The starting design was an 84-residue helical minibinder that lay with its third and fourth helices against the molybdenum cofactor biosynthesis protein MoaE from Cyanophyceae.

Target sequence: MNGAIVVMSGMVRNQTDGKPVVALEYQAYAPMAIHVFQQIAVDIRQQWPDVSHIVIHHRTGKLTVGEISVLVAVGCPHRSEAFSACQYAIDTLKHNAPIWKKEHWEDGSTSWVSIGACEVDC

Starting binder sequence: QKKEKEIERFLKGGGRKKFEEDLKARREKLKKMNLTEEQKRQFDEFFKFFYEKFSEASEDGVESAYETYVRVIRVLDRLIKIFQ

Folding the sequences together gives this model.
């Protein structure tokens, strides 16, 4: 059955809050991040039973500007549900996955940014 | 305001001591669960990972330590629920 596939990707940007960013470093404990991703897929199929395909992939390590850090893809007969499920996946992984982000800035400074620790953390 | 009050409460609880007590409570809960040997090993490594993140955040300051503490507990409680 053909339908919609919605893909959302996160890309390393060249600034955060106006300050130039040269790289992002992602650290994760992969086995537990995978368990969270698997539970997200379960939750999606329960909320949207017609979803046929779910991909959640997050990179780790140091990424430079323009590289893709996260990819979420959802296949569904109905495109509105695919959009909703994809948004759910992105929002949930940012809040619940054990993935930490360290920003490397142009002035040589660095900082750790907690992904999903706060509702305003985007 | 609310965040400042929460940080103040975290500090009154001893900060690192509060973090360690809350992790210990979750470790005790996990011991009562029927986990496989692989799951037990993964959680042991996961606790080590969390302790490392909290230690790193503490070097950046109390606000960073508090934010890391909140996220660690949230993620850990979610995972415990997944395995119950």
């Amino acid at each position: 059955m053909n339908g919609a596939i919605v893909v959302m990707s996160g890309m390393v940007r060249n600034q955060t809050d106006g300050k130039p960013v040269v790289a992002l470093e992602y650290q994760a404990y992969a086995p537990m991040a995978i368990h969270v991703f698997q539970q997200i897929a379960v939750d999606i199929r329960q909320q949207w039973p017609d979803v046929s395909h779910i991909v959640i992939h997050h990179r780790t390590g140091k990424l430079t500007v323009g590289e893709i850090s996260v990819l979420v893809a959802v296949g569904c007969p109905h495109r509105s549900e695919a959009f909703s499920a994809c948004q759910y996946a992105i929002d949930t992984l940012k809040h619940n996955a054990p993935i930490w982000k360290k920003e490397h800035w142009e002035d040589g400074s660095t900082s750790w940014v907690s992904i999903g620790a706060c509702e305003v953390d985007c | 305001q609310k965040k400042e009050k929460e940080i103040e409460r975290f500090l009154k609880g001893g900060g690192r001591k509060k973090f360690e007590e809350d992790l210990k409570a979750r470790r005790e809960k996990l011991k009562k669960m029927n986990l496989t040997e692989e799951q037990k090993r993964q959680f042991d490594e996961f606790f080590k990972f969390f302790y490392e993140k909290f230690s790193e955040a503490s070097e950046d300051g109390v606000e960073s330590a508090y934010e890391t503490y909140v996220r660690v507990i949230r993620v850990l409680d979610r995972l415990i629920k997944i395995f119950q």

Helix 3 ran across the target's Tyr29, Met32, Pro98 and Trp100, while helix 4 reached from Trp100 past Asn96 to the target helix bearing His35, Val36 and Gln39. All structures and effects described here were computed, not measured. Each candidate was made from, and compared with, the best design so far, called the incumbent.

The first candidate was E45T/R74Y. On helix 3, Glu45 had rested against the target's Tyr29 and hydrogen-bonded to it; on helix 4, Arg74 had bonded to the backbone of target Gly116. Judged against the starting design, the pair conferred diminished predicted binding. The candidate could not be placed on the target with confidence. Losing either polar link might have been responsible, but the mutations were not separated.

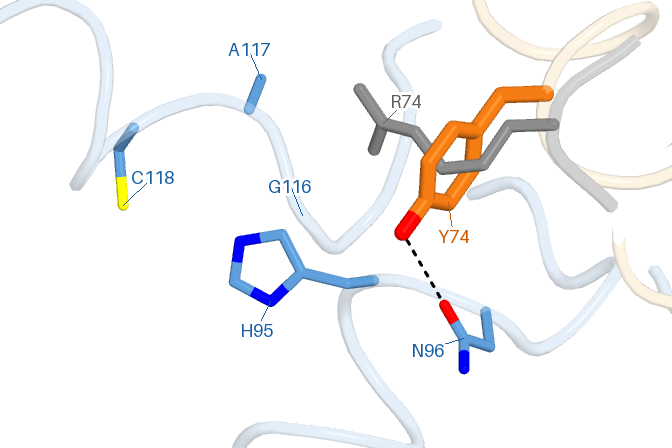
R74Y is shown with the old side chain in gray, the new one in orange, and target residues including His95, Asn96 and Gly116 in blue. Throughout, dashed lines are the polar contacts of just the one model drawn; only those that persist from model to model count as bonds in the text.

R78F replaced a helix 4 arginine that formed a salt bridge with the target's Asp43. This variant's predicted affinity was higher, and it became the incumbent. Phe78 settled against target Val36, Gln39, Thr92 and Asn96, while binder Arg71 gained hydrogen bonds to the backbone of Lys94 and His95 and stopped packing against Ile115. Covering this patch with an aromatic ring was apparently worth more than the charge pair.

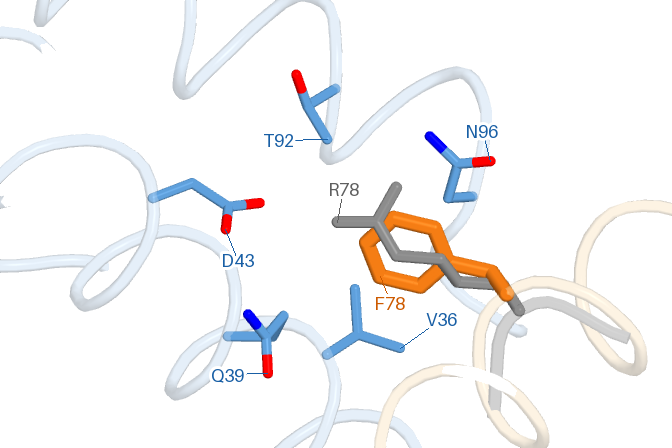
R78F is shown among target Val36, Gln39, Asp43, Thr92 and Asn96.

K3R altered helix 1, where Lys3 made a salt bridge with the target's Asp121 in the incumbent. It was best regarded as neutral for modelled binding and was not kept. Arg3 found no consistent partner on the target, which suggested that the bridge had contributed little.

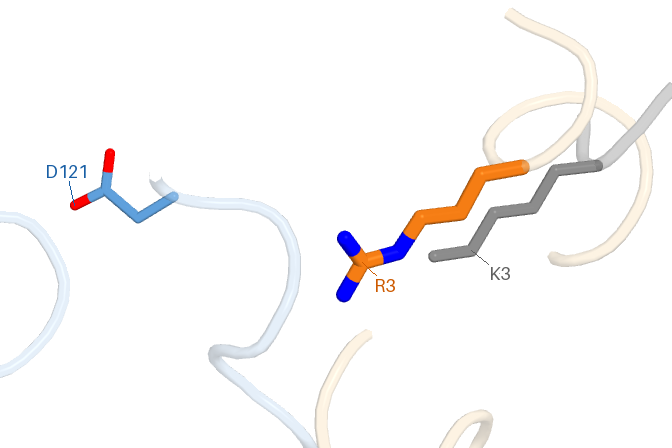
K3R is shown with target Asp121.

F46W/K53M changed two helix 3 residues: Phe46, seated on the target's Tyr29, Met32 and Pro98, and Lys53, which hydrogen-bonded to Gln27 and lay against it and Trp100. Predicted affinity after these mutations was greatly reduced, and no reliable binding arrangement emerged. Tryptophan may have been too bulky for the phenylalanine site, and methionine lacks lysine's hydrogen-bonding amine; either could have contributed.

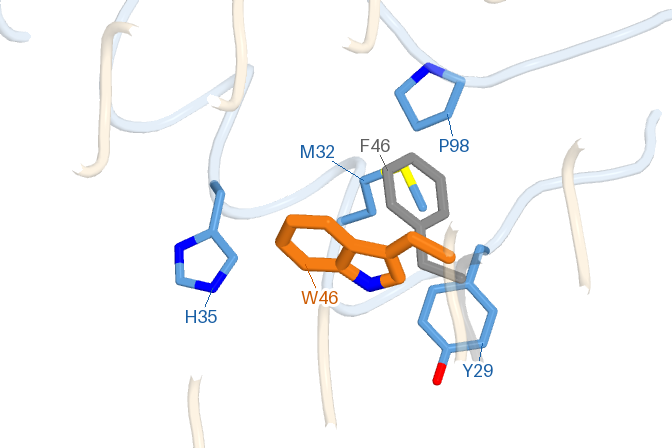
F46W is shown beside target Tyr29, Met32, His35 and Pro98.

K53Y changed only that lysine, the partner of target Gln27 and Trp100. The variant was expected to bind more weakly than the incumbent. Tyr53 hydrogen-bonded to Trp100 and touched both it and Trp112, but neither this residue nor binder Phe49 still reached Gln27. The added aromatic contact seemingly did not make up for leaving Gln27.

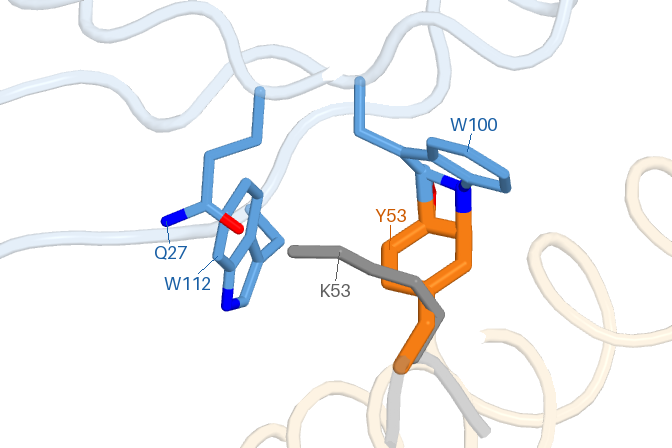
K53Y is shown with target Gln27, Trp100 and Trp112.

E56I replaced a helix 3 glutamate that only grazed the target's Trp112. According to the model, it probably did not alter affinity, and Glu56 stayed. Ile56 made fuller contact with Trp112, while binder Arg71 lost its bond to the His95 backbone. These changes may have offset each other, or each may have mattered little.

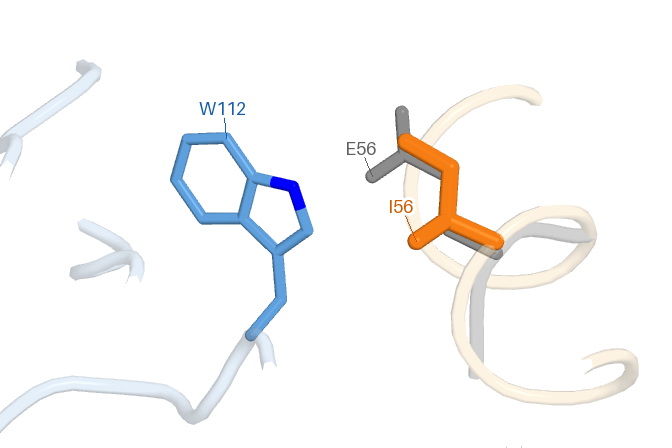
E56I is shown next to target Trp112.

R74L/L79H fell on helix 4. In the incumbent, Arg74 leaned on the target's His95 and hydrogen-bonded to Asn96, and Leu79 covered Met32 and Val36. Relative to that design, the pair conferred sharply diminished predicted binding, with no dependable placement on the target. A polar histidine plausibly suited the hydrophobic Met32 patch poorly, and leucine could not supply arginine's hydrogen bond, but their shares of the loss were unresolved.

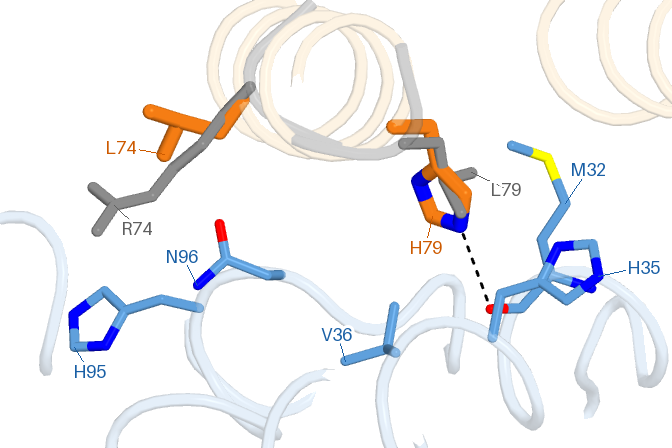
L79H and R74L are shown with target Met32, His35, Val36, His95 and Asn96.

D60L exchanged a helix 3 aspartate that made marginal contact with the target's Trp112. The variant's computed affinity was similar to the incumbent's, and it was set aside. Leu60 rested on Trp112 and binder Val75 reached Ala97, but Phe49 parted from target Gln27 and Arg74 lost its bond to Asn96. As at position 56, extra hydrophobic contact with Trp112 appeared to offer no net benefit.

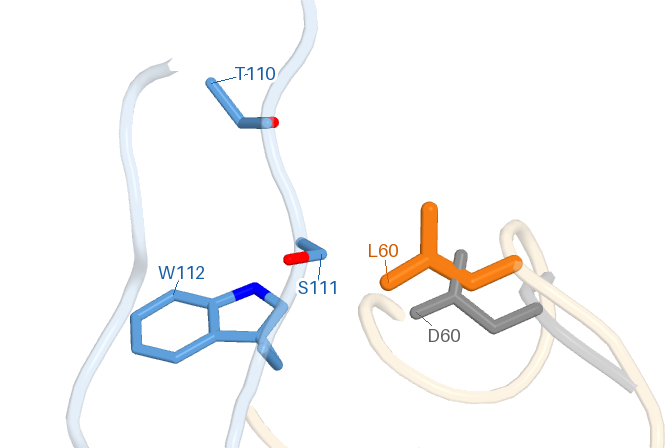
D60L is shown near target Thr110, Ser111 and Trp112.

S64K lengthened a helix 4 residue that had no persistent contact with the target. It amounted to an upgrade in predicted binding and joined R78F in the incumbent. Lys64 lay against Val113 on a target strand. No salt bridge appeared, so the benefit may have come from the reach of lysine's hydrocarbon stem.

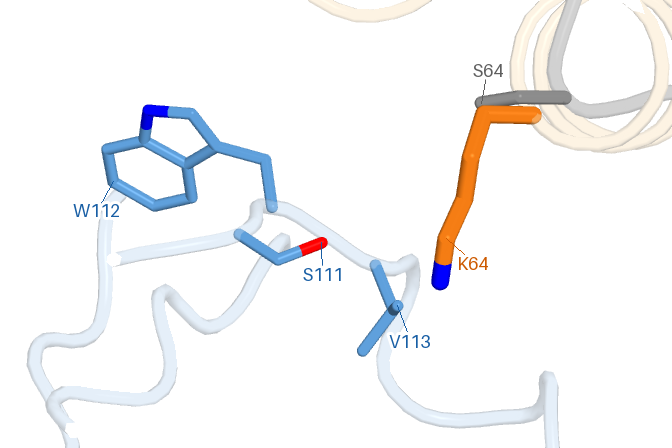
S64K is shown alongside target Ser111, Trp112 and Val113.

R71K replaced the helix 4 arginine that bonded to the backbone of target Lys94 and touched His95, Trp100 and Ser114. Modelled affinity afterward was essentially unchanged, so Arg71 was retained. Lys71 bonded to the backbone of Lys94, Ala97 and Ile115 and still lay on Trp100 and Ser114, while other binder contacts were both gained and lost. Either long, positively charged side chain seemed able to serve the backbone carbonyls here.

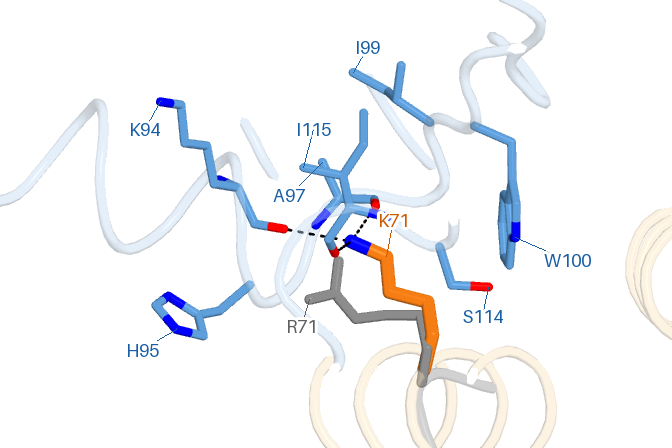
R71K is shown among target residues including Lys94, Ala97, Trp100, Ser114 and Ile115.

I82L swapped a helix 4 isoleucine, which rested on the target's Gln39, for its isomer. The variant was predicted to show weaker binding than the incumbent. Leu82 still touched Gln39, but binder Phe78 lost contact with Thr92, as did Phe49 with Gln27. Isoleucine's branching close to the backbone may have helped seat Phe78, one helical turn away.

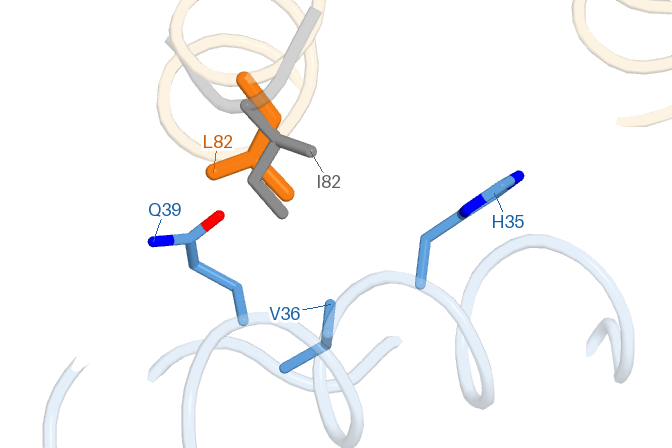
I82L is shown with target His35, Val36 and Gln39.

K53Y/F83V altered both interface helices. Lys53 had bonded to the target's Gln27 and lain on Trp100, and Phe83, near the end of helix 4, had rested against His35. In the model, the pair probably lowered affinity by a wide margin, and the binder's position was uncertain. K53Y alone had done less harm in an earlier incumbent, so removing the ring beside His35 may have compounded the loss.

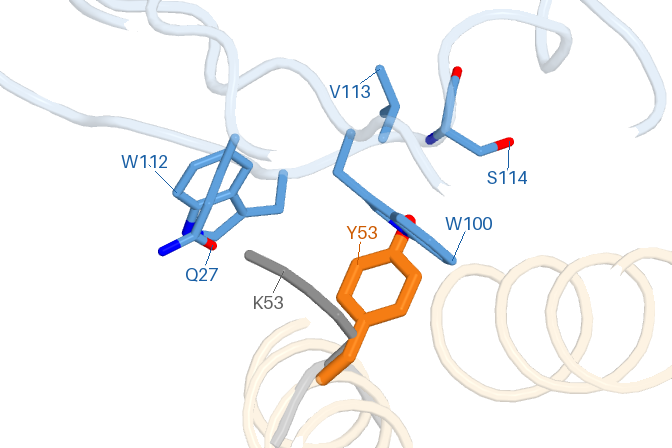
K53Y, overlaid on the earlier design's pose, is shown with target residues including Gln27, Trp100 and Trp112.

F50K put lysine in place of a helix 3 phenylalanine that packed against the target's Trp100. Compared with the incumbent, it conferred greatly diminished predicted binding. No well-defined complex was obtained. The likely cause was the loss of aromatic packing, together with the cost of bringing a charge into a hydrophobic part of the interface.

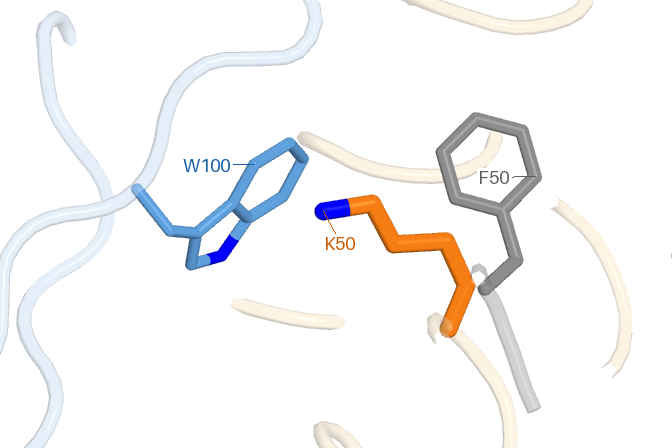
F50K is shown beside target Trp100.

E45M replaced the helix 3 glutamate that both touched and hydrogen-bonded to the target's Tyr29. Predicted affinity for this variant was lower than for the incumbent. Met45 preserved the packing but not the hydrogen bond. That pointed to a useful role for the carboxylate, consistent with the earlier result for E45T/R74Y.

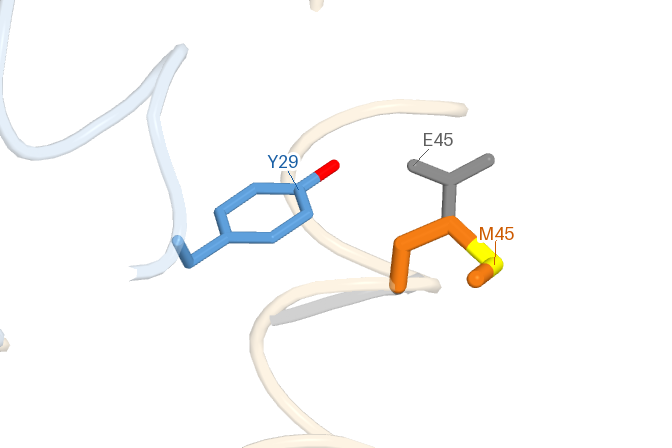
E45M is shown next to target Tyr29.

In Q42M/L79V, the original Gln42 on helix 3 had touched target Pro31, hydrogen-bonded to His35 and made a backbone hydrogen bond with Tyr29, while Leu79 on helix 4 had covered Met32 and Val36. The pair counted as an upgrade in modelled binding, and both mutations were carried forward. Met42 kept the backbone bond and spread over Tyr29, Pro31, Met32 and His35. Val79 touched only Met32, which binder Phe83 now reached as well. Closer hydrophobic packing around Met32 was a plausible reason, though neither mutation could be credited alone.

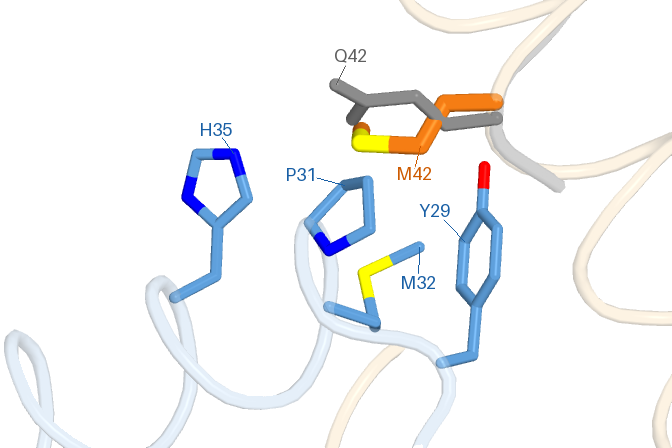
Q42M is shown with target Tyr29, Pro31, Met32 and His35.

M42E/D60E changed that new methionine, which spanned target Tyr29, Pro31, Met32 and His35, along with Asp60, which brushed Ser111 and Trp112. Computed affinity after the two mutations was about the same, and neither was adopted. Glu42 made the contacts that glutamine once had, and Glu60 hydrogen-bonded to Ser111 and the Trp112 backbone. Extra polar bonds along this strand seemed to add little, perhaps because water competes for them.

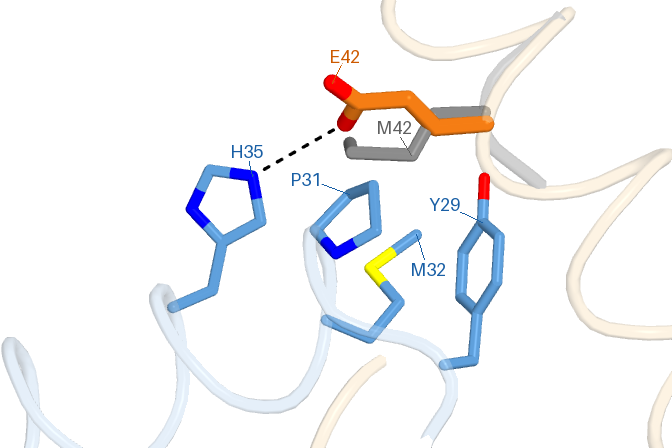
M42E is shown among target Tyr29, Pro31, Met32 and His35.

M42E/R71K combined the same change at the Met32 patch with replacement of Arg71, then bonded to the backbone of target Lys94, His95 and Ala97 and resting on His95, Trp100 and Ser114. Binding was expected to be on par with the incumbent, which remained in place. Glu42 again bonded to His35, and Lys71 to the backbone of Ile99 and Ile115. Position 71 appeared able to switch backbone partners at little cost.

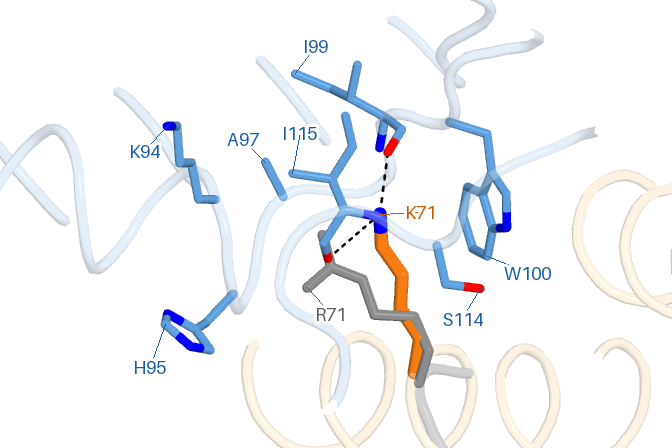
R71K is shown with target residues including Lys94, His95, Ile99, Trp100 and Ile115.

M42E alone removed the methionine lying across target Tyr29, Pro31, Met32 and His35. By the model's estimate, it probably left affinity unaltered, and Met42 was kept. Glu42 retained the Tyr29 backbone bond and the Pro31 contact and hydrogen-bonded to His35, which binder Ile82 now also touched. Polar bonding could apparently stand in for methionine's packing. This hinted that L79V had contributed to the earlier gain, although it was never tested singly.

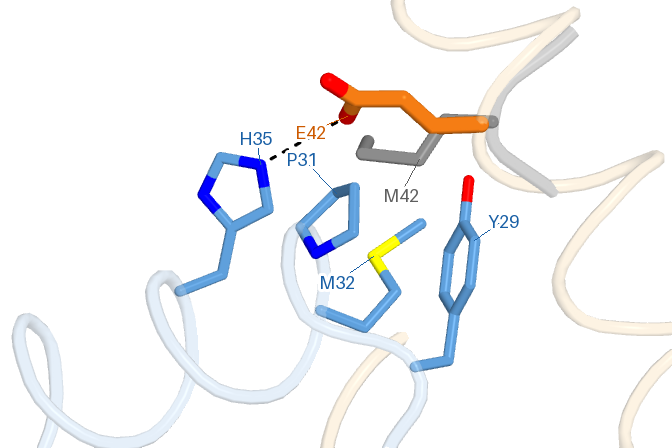
M42E is shown beside target Tyr29, Pro31, Met32 and His35.

I82A shortened the helix 4 isoleucine, which by then contacted both Val36 and Gln39 of the target. Judged against the incumbent, it conferred much weaker predicted binding. Ala82 reached only Gln39, and binder Phe83 lost Met32, although Phe78 gained contact with Gln39. A methyl group was probably too small to cover Val36 and support the neighbouring rings; as with leucine, an adjacent phenylalanine lost part of its packing.

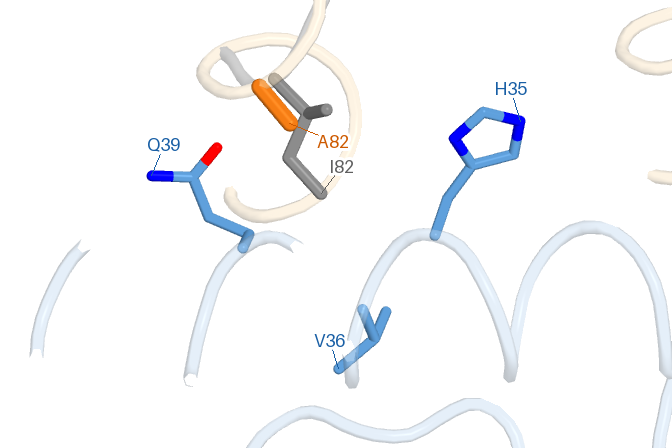
I82A is shown near target His35, Val36 and Gln39.

The best design overall was Q42M/S64K/R78F/L79V. It had a confidently modelled interface and was predicted to bind far better than the starting design.

Final binder sequence: QKKEKEIERFLKGGGRKKFEEDLKARREKLKKMNLTEEQKRMFDEFFKFFYEKFSEASEDGVEKAYETYVRVIRVLDFVIKIFQ

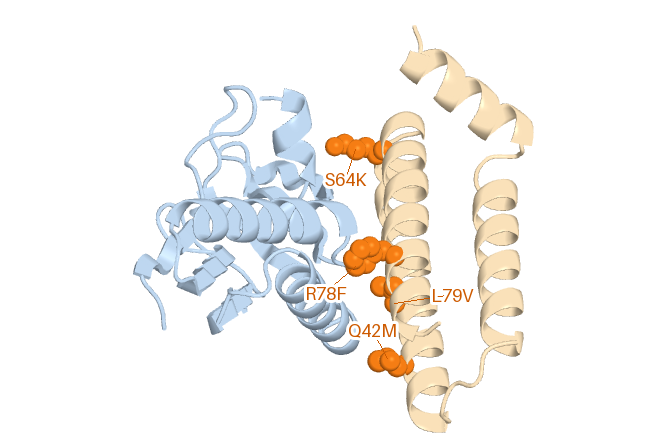
The whole final complex is shown with the target in pale blue, the binder in pale orange, and side chains that differ from the start as orange spheres.

Taken together, the predictions favored a closely fitted hydrophobic face over the target's Tyr29, Met32, Val36, Pro98 and Trp100. On binder helix 3, this meant phenylalanines at positions 43, 46, 49 and 50. On helix 4, it meant valines at 72 and 75, an aromatic ring at 78 against target Val36, Thr92 and Asn96, an aliphatic residue at 79, isoleucine at 82 and phenylalanine at 83, although several of these were never varied alone. Around that face, they favored binder Glu45 bonding to target Tyr29, Lys53 bonding to Gln27, and lysine over serine at 64, even though its Val113 contact was not among those seen in the final complex. Position 71 accepted arginine or lysine against the target backbone, and position 42 accepted methionine or glutamate.

The predictions disfavored lysine at binder position 50, leucine or alanine at 82, methionine at 45 and tyrosine at 53. Tryptophan at 46, histidine at 79, valine at 83 and replacements of Arg74 appeared only in unfavorable pairs, so the case against each was less certain. Added contact with target Trp112 from positions 56 and 60 brought no predicted gain in affinity; the gains came with better coverage near Met32 and Val36 and a longer reach toward Val113.